A protein surface made largely of proline-rich loops offers a binder few backbone hydrogen-bond donors and many nonpolar rings. The site considered here, on the polymeric immunoglobulin receptor of a New World sparrow (Passerellidae), combined such loops with strands bearing aromatic, polar and charged side chains. The problem for a nanobody was to cover the rings without leaving the neighboring polar groups short of partners.

Target sequence: VDWWLFPFHFSSPVFGPREVHGVKGGSVTVKCFYPPTPMNKHDRKYWCRQKGSSCLTVVSSTFVAAAYQGRVTLTDHPQENHFLVNISALEMSDAGTFQCGVGINGRGLSFRVTLSVAEGNYNPGAPSNTIFLLFYQY

Starting nanobody: DVQLQASGGGSVQAGGSLRLSCVASQNVSKFDQMGWYRQVPGSQRERVALIFFEFPFYAGSVEGRFTISRDNAKNSIYLQMNNLKPEDSAVYYCRAASESDYWGQGTQVTVSS

Predicted starting complex, target first:
Amino acid sequence: VDWWLFPFHFSSPVFGPREVHGVKGGSVTVKCFYPPTPMNKHDRKYWCRQKGSSCLTVVSSTFVAAAYQGRVTLTDHPQENHFLVNISALEMSDAGTFQCGVGINGRGLSFRVTLSVAEGNYNPGAPSNTIFLLFYQY
Amino acid sequence: DVQLQASGGGSVQAGGSLRLSCVASQNVSKFDQMGWYRQVPGSQRERVALIFFEFPFYAGSVEGRFTISRDNAKNSIYLQMNNLKPEDSAVYYCRAASESDYWGQGTQVTVSS
Repeated sequence: VDWWLFPFHFSSPVFGPREVHGVKGGSVTVKCFYPPTPMNKHDRKYWCRQKGSSCLTVVSSTFVAAAYQGRVTLTDHPQENHFLVNISALEMSDAGTFQCGVGINGRGLSFRVTLSVAEGNYNPGAPSNTIFLLFYQY
Repeated sequence: DVQLQASGGGSVQAGGSLRLSCVASQNVSKFDQMGWYRQVPGSQRERVALIFFEFPFYAGSVEGRFTISRDNAKNSIYLQMNNLKPEDSAVYYCRAASESDYWGQGTQVTVSS
């Protein structure tokens, strides 16, 4: 198989979760997959927030927006052809429409992700995740 | 939830062949990516072969020797491994991903010289 034929015959989509749900004060991790080409292995990865017709970078391979300093990371895993975006200390204002992608924001290799943040009670003293889930389901 | 069952590993002499199978508990056509990865103890897991939106991709070290395929009717993907070398020895994992990312249990491949 010829790696160079891929860009000429296929729009190289990124994909991931369409919706991600977090709780105020907690964290979320978004996993975005990209085609395993040599170009994509090394190219810029990003997470941007959709604002009208623009998508403003929150975090990328080399950048973190001031409003997110200390609570967002982007970690690339090219051997597994995905990257991870972690957003911690979630605020209600973090909810919105975002894109994850490779290269230039919004240009071809991007995927839209809706992040919601519930007005929940993050309780670090809660029992294990099984019991914690039962509390929140009732 | 999706369960992935990998099988077909075993021991073989260098130059031999093996065929790995991965059966999914749900329709494999729903996944945007399906493929095979391998891991040697003490190393990071590495991509071997995958189908990404109908297009196969291979690691350089296996291109020409390995062939990945998908059989939607059997909810399966396969890895045909020919001309095996000792450096192909590893635990092989199948993966299927869409909005969620699923990994199978590994199957050991051992190639002796």

All structures and binding effects described here were computed, and none was measured. Residues are numbered sequentially along each chain, not by an antibody scheme. Each step mutated the best binder so far, called the reference, and was compared with it.

## Step 1: Position 50

With Leu50→Val, predicted binding went down sharply. In the reference, this CDR2 leucine lay against the target's Pro36, whereas the variant could not be placed reliably on the target. Valine is shorter and branches nearer the backbone, so it may have failed to reach the proline ring. Leucine was kept.

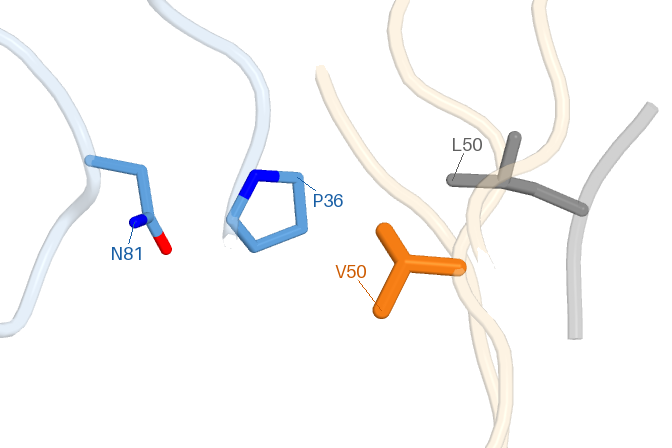
Leu50→Val is shown with target Pro36 and Asn81, with the old side chain gray, the new one orange and target residues blue. Throughout, dashed lines are the polar contacts of just the one model drawn; the discussion ignores those that don't recur across predictions.

## Step 2: Positions 32 and 55

In this binder, Asp32→Glu with Phe55→Asn boosted predicted binding. Residue 32, in CDR1, rested on the target's Phe15 both before and after it was lengthened. In CDR2, Phe55 had touched the target's Phe6, while asparagine found no lasting partner. That aromatic contact was apparently dispensable, although neither mutation could be credited separately. The double mutant became the reference.

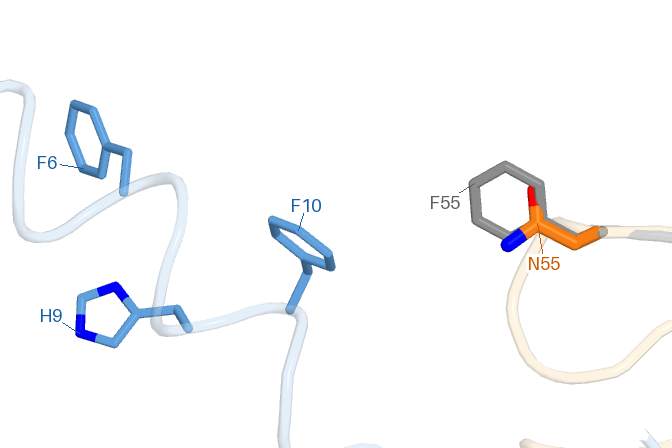
Phe55→Asn is shown with target Phe6, His9 and Phe10.

## Step 3: Positions 33, 50, 97 and 98

Given Gln33→His, Leu50→Ile, Ala97→Met and Ser98→Phe, modelled binding dropped steeply. The binder's Gln33, in CDR1, had touched target Phe15 and hydrogen-bonded to target Asn81, while Leu50 met target Pro36. In CDR3, Ala97 had sat against target Phe15 and Phe33, which Ser98 only grazed. No dependable complex emerged. Crowding in CDR3, a lost hydrogen bond or altered branching at position 50 could each have contributed, and the set was discarded.

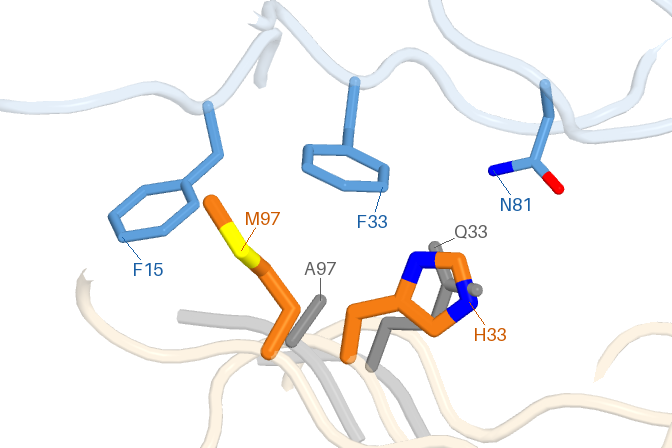
Gln33→His and Ala97→Met are shown with target Phe15, Phe33 and Asn81.

## Step 4: Positions 53 and 98

For the variant with Phe53→Leu and Ser98→Val, binding was expected to be much weaker than the reference's. The CDR2 ring of Phe53 had covered the target's Pro13 and Phe15, and Ser98 lay at the fringe of the interface. The variant's placement was uncertain. Leucine lacks a flat face for stacking, but the bulkier valine might also have been responsible. Neither was retained.

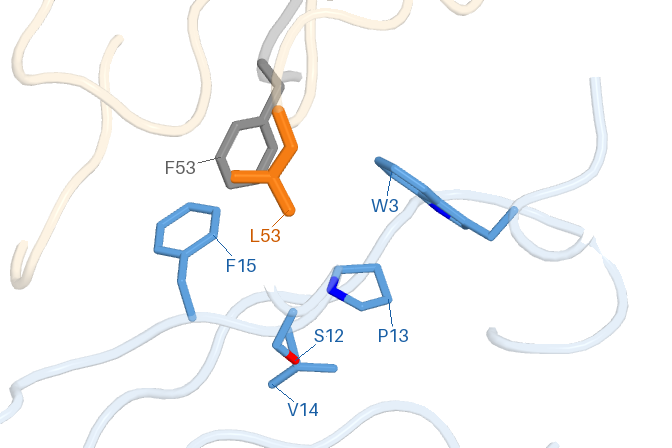
Phe53→Leu is shown with target Ser12, Pro13, Val14 and Phe15.

## Step 5: Position 55

The binder bearing Asn55→Leu underperformed the reference in predicted binding. Neither side chain held a consistent contact with the target, so leucine added hydrophobic surface without recovering the packing once made by phenylalanine. Elsewhere, the binder's framework Trp103 lost touch with target Glu80, though the contacts did not reveal why. Asparagine stayed.

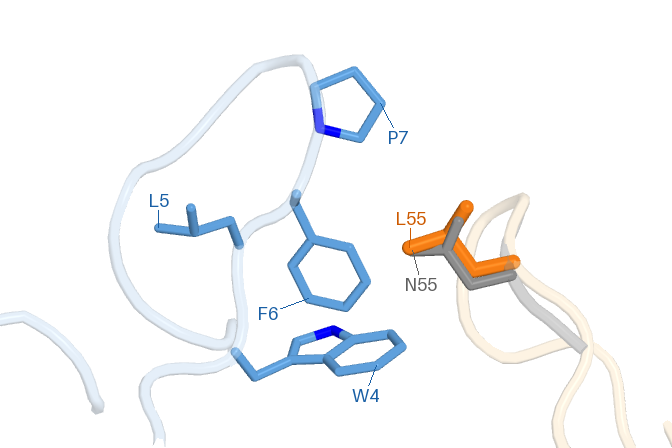
Asn55→Leu is shown with target Trp4, Leu5, Phe6 and Pro7.

## Step 6: Position 99

The computed affinity conferred by Glu99→Met trailed that of the reference. This CDR3 glutamate had formed a salt bridge with target Arg18 in the starting design, but in the reference it only lay against target Pro17. Methionine touched both, and the binder's Phe53 additionally reached target Ser12. The extra packing did not help, perhaps because an acid suited the neighborhood of an arginine better. Glutamate was kept.

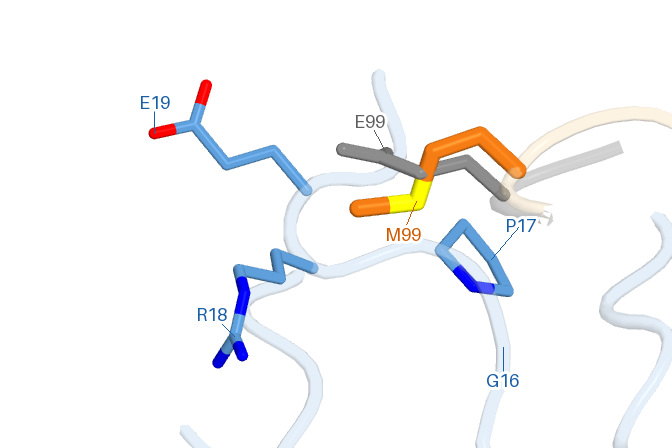
Glu99→Met is shown with target Gly16, Pro17, Arg18 and Glu19.

## Step 7: Positions 52, 57, 98 and 99

With Phe52→Leu, Phe57→Tyr, Ser98→Arg and Glu99→Asp, predicted binding went down a long way. Phe52, in CDR2, had nestled among the target's Phe15, Phe33, Tyr34, Pro35 and Pro36. Nearby, Phe57 had met target Pro36, while Ser98 and Glu99 bordered the target's Phe15–Pro17 stretch. The variant had no credible bound arrangement. Removing so central a ring was a plausible cause, but this step could not isolate it, and the reference stood.

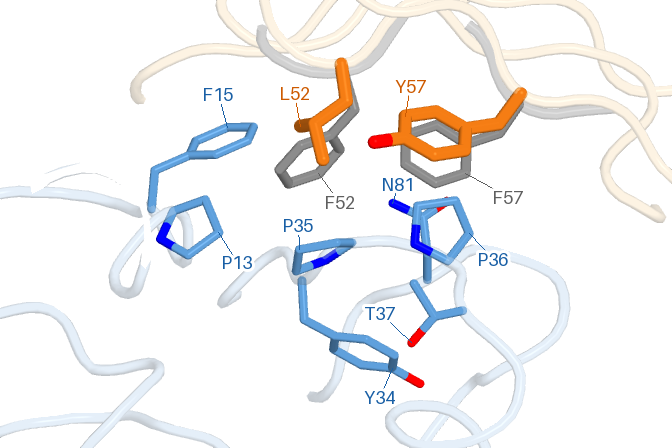
Phe52→Leu and Phe57→Tyr are overlaid on the earlier complex, with target Phe15, Tyr34, Pro35 and Pro36.

## Step 8: Position 97

In this binder, Ala97→Ser improved predicted binding. Serine preserved alanine's packing against the target's Phe15 and Phe33, and its hydroxyl made no evident hydrogen bond to the target. In the binder's framework, Arg45 gained a salt bridge with target Glu80 as Trp103 lost contact with that residue. The benefit may therefore have been indirect, arising from a small adjustment in how the binder sat. Ser97 entered the reference.

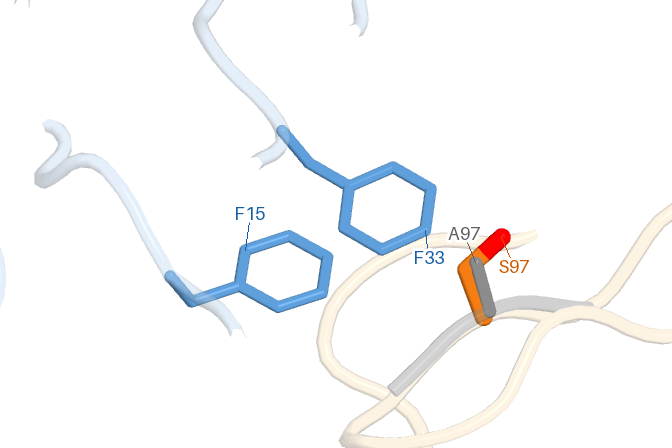
Ala97→Ser is shown with target Phe15 and Phe33, with the old binder overlaid on the new complex.

## Step 9: Positions 28, 54, 56 and 99

Given Val28→Ile, Glu54→Ser, Pro56→Thr and Glu99→Asp, modelled binding rose. Position 28 in CDR1 and positions 54 and 56 in CDR2 made no persistent target contact before or after. Aspartate kept both the charge of Glu99 and its contact with target Pro17. In the framework, Arg47 gained a hydrogen bond to target Asn81, and Trp103 returned to target Glu80. The loops may have settled differently, but no individual mutation could be credited. All four were carried forward.

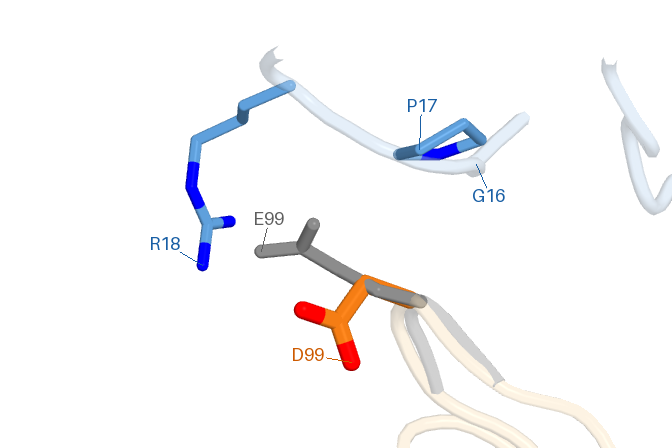
Glu99→Asp is shown with target Gly16, Pro17 and Arg18.

## Step 10: Positions 52 and 95

For the variant with Phe52→Leu and Arg95→Val, binding was expected to fall far below the reference's. Phe52 had been resting on target Pro13, Phe15 and Phe33 through Pro35. Arg95, in CDR3, had lain on target Phe33 and hydrogen-bonded to target His82 and the backbone of target Glu80, despite the like charge of target Lys31 nearby. Valine would remove that repulsion but could not supply the hydrogen bonds. The complex was not reliably modelled, and both mutations were dropped.

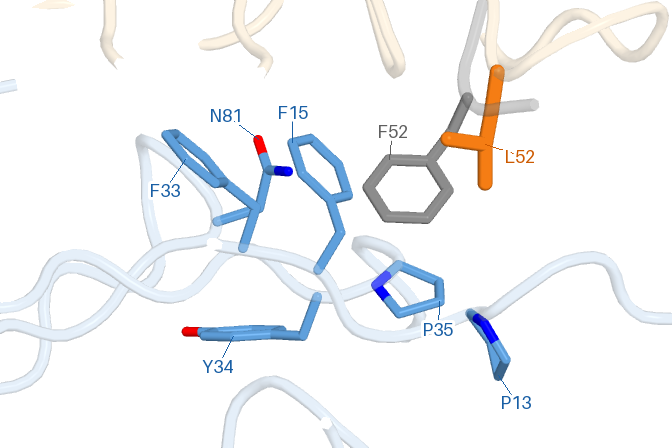
Phe52→Leu is overlaid on the earlier complex, with target Pro13, Phe15, Phe33, Tyr34 and Pro35.

## Step 11: Positions 52, 57, 99 and 101

The binder bearing Phe52→Met, Phe57→Tyr, Asp99→Glu and Asp101→Ser greatly underperformed the reference in predicted binding. Met52 retained only target Phe33 from the cluster around the former ring, and residue 57 slid from target Pro36 and Thr37 to Pro35 and Pro36. Glu99 left target Pro17, while Ser101, in CDR3, lost aspartate's packing on target Phe33 and its salt bridge with target Lys31.

The whole binder shifted. Its Glu32 and Gln33 left target Phe15, the former pairing with target Lys31 and the latter bonding to the backbone of target Glu80, while its Tyr37 released target Asn81. The new contacts evidently did not compensate, and the reference was unchanged.

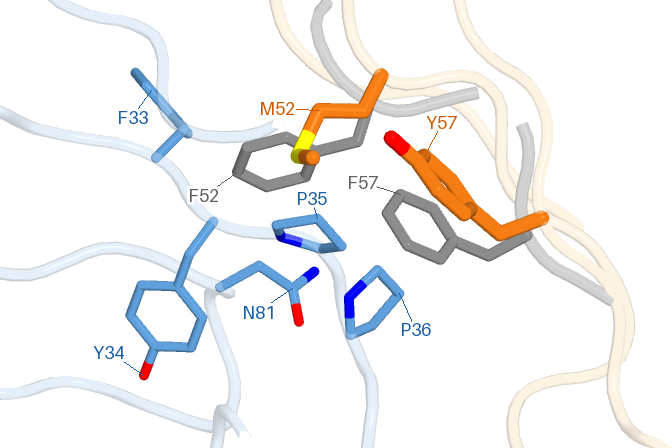
Phe52→Met and Phe57→Tyr are shown with target Phe33, Tyr34, Pro35 and Pro36, with the old binder overlaid on the new complex.

## Step 12: Positions 30, 52, 56 and 101

The computed affinity conferred by Lys30→Ser, Phe52→Leu, Thr56→Ile and Asp101→Val trailed the reference's by a wide margin. Lys30, in CDR1, and Thr56 had no regular target partners. The other mutations removed both the central ring and the charge paired with target Lys31, either of which might explain why no convincing complex formed. None was adopted.

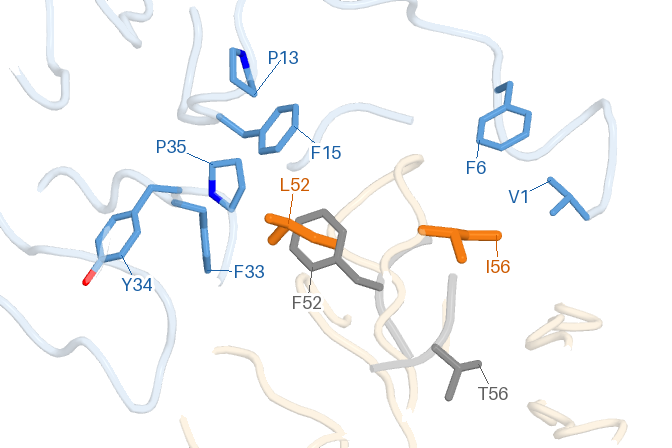
Phe52→Leu and Thr56→Ile are shown with target Phe6, Pro13, Phe15, Phe33, Tyr34 and Pro35.

## Step 13: Positions 52 and 99

With Phe52→Ser and Asp99→Glu, predicted binding went down heavily, and the binder's position became uncertain. Glutamate had already been accommodated beside target Pro17 in earlier references. Suspicion therefore fell mainly on serine, which was too small and polar to replace a ring among the target's phenylalanines and prolines. The pair was rejected.

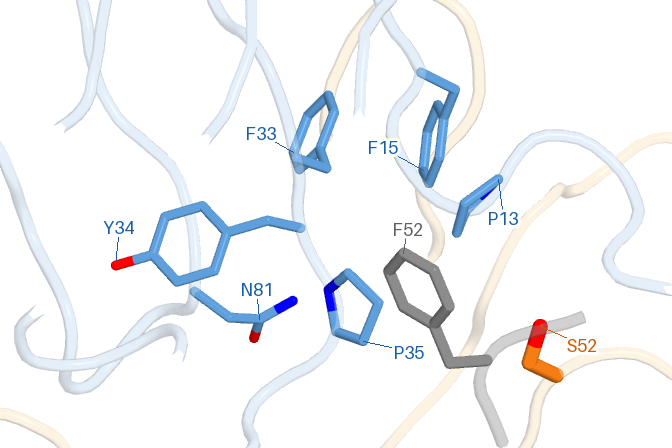
Phe52→Ser is overlaid on the earlier complex, with target Pro13, Phe15, Phe33, Tyr34 and Pro35.

## Step 14: Position 52

In this binder, Phe52→Leu alone greatly reduced predicted binding. No trustworthy complex remained once the ring lying against target Pro13, Phe15, Phe33, Tyr34 and Pro35 was gone. This mutation was thus sufficient for a large loss, so its companions in earlier steps could not be judged from those results. Hydrophobicity was apparently not enough without the ring's breadth and flatness. Phenylalanine stayed.

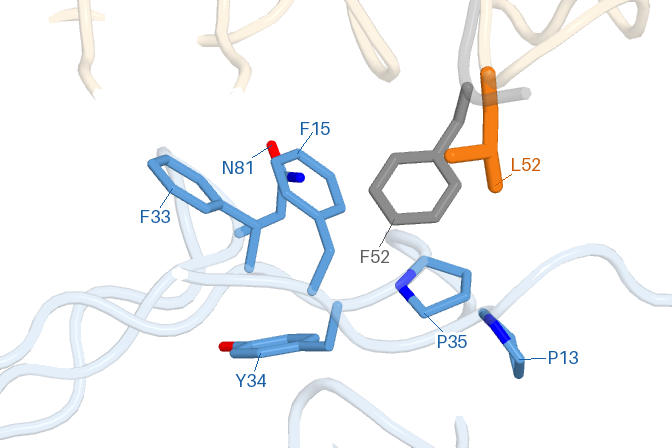
Phe52→Leu is overlaid on the earlier complex, with target Pro13, Phe15, Phe33, Tyr34, Pro35 and Asn81.

## Step 15: Positions 50 and 53

Given Leu50→Ile and Phe53→Leu, modelled binding dropped sharply. Leu50 had met target Pro36, and Phe53 had spread across target Ser11, Ser12, Pro13 and Phe15. The variant could not be positioned with confidence. Both mutations preserved hydrophobicity while altering shape, which suggested a close steric fit at one or both positions. Neither was kept.

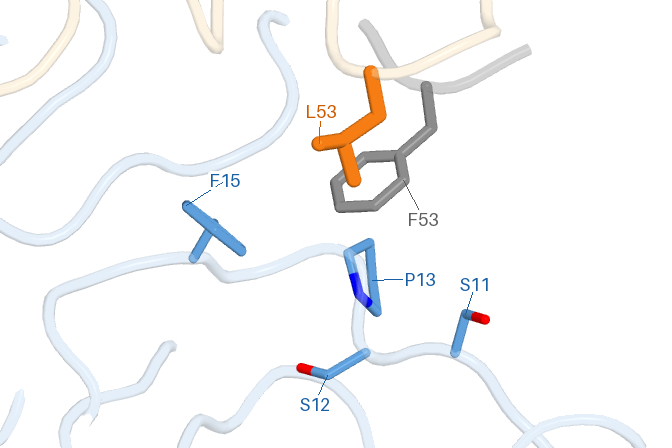
Phe53→Leu is shown with target Ser11, Ser12, Pro13 and Phe15.

## The resulting design

The best binder was the reference established in step 9, which had a confidently modelled interface and far stronger predicted binding than the start. It carried Val28→Ile, Asp32→Glu, Glu54→Ser, Phe55→Asn, Pro56→Thr, Ala97→Ser and Glu99→Asp.

Final sequence: DVQLQASGGGSVQAGGSLRLSCVASQNISKFEQMGWYRQVPGSQRERVALIFFSNTFYAGSVEGRFTISRDNAKNSIYLQMNNLKPEDSAVYYCRASSDSDYWGQGTQVTVSS

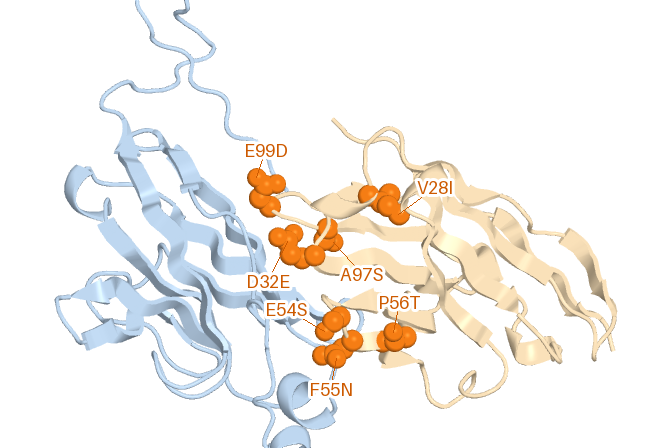
The whole final complex is shown with the target pale blue, the binder pale orange and side chains that differ from the start as orange spheres.

The predictions favored a nonpolar CDR2 core of particular shape, with phenylalanine at binder position 52 against target Phe15 and Phe33 through Pro35, and leucine at 50 against target Pro36. Phenylalanines at 53 and 57 extended this core, although neither was tested alone. Beside it, the binder's Glu32, Gln33 and small Ser97 lay against target Phe15.

Around the core, the favored design kept polar partners. Its Gln33, Tyr37, Arg45, Arg47 and Arg95 engaged the target's Pro78–His82 segment, and its Asp101 paired with target Lys31. The predictions also preferred an acid to methionine at binder position 99, and asparagine to leucine at 55. Above all, they argued against giving up the ring at position 52 or shortening the leucine at 50.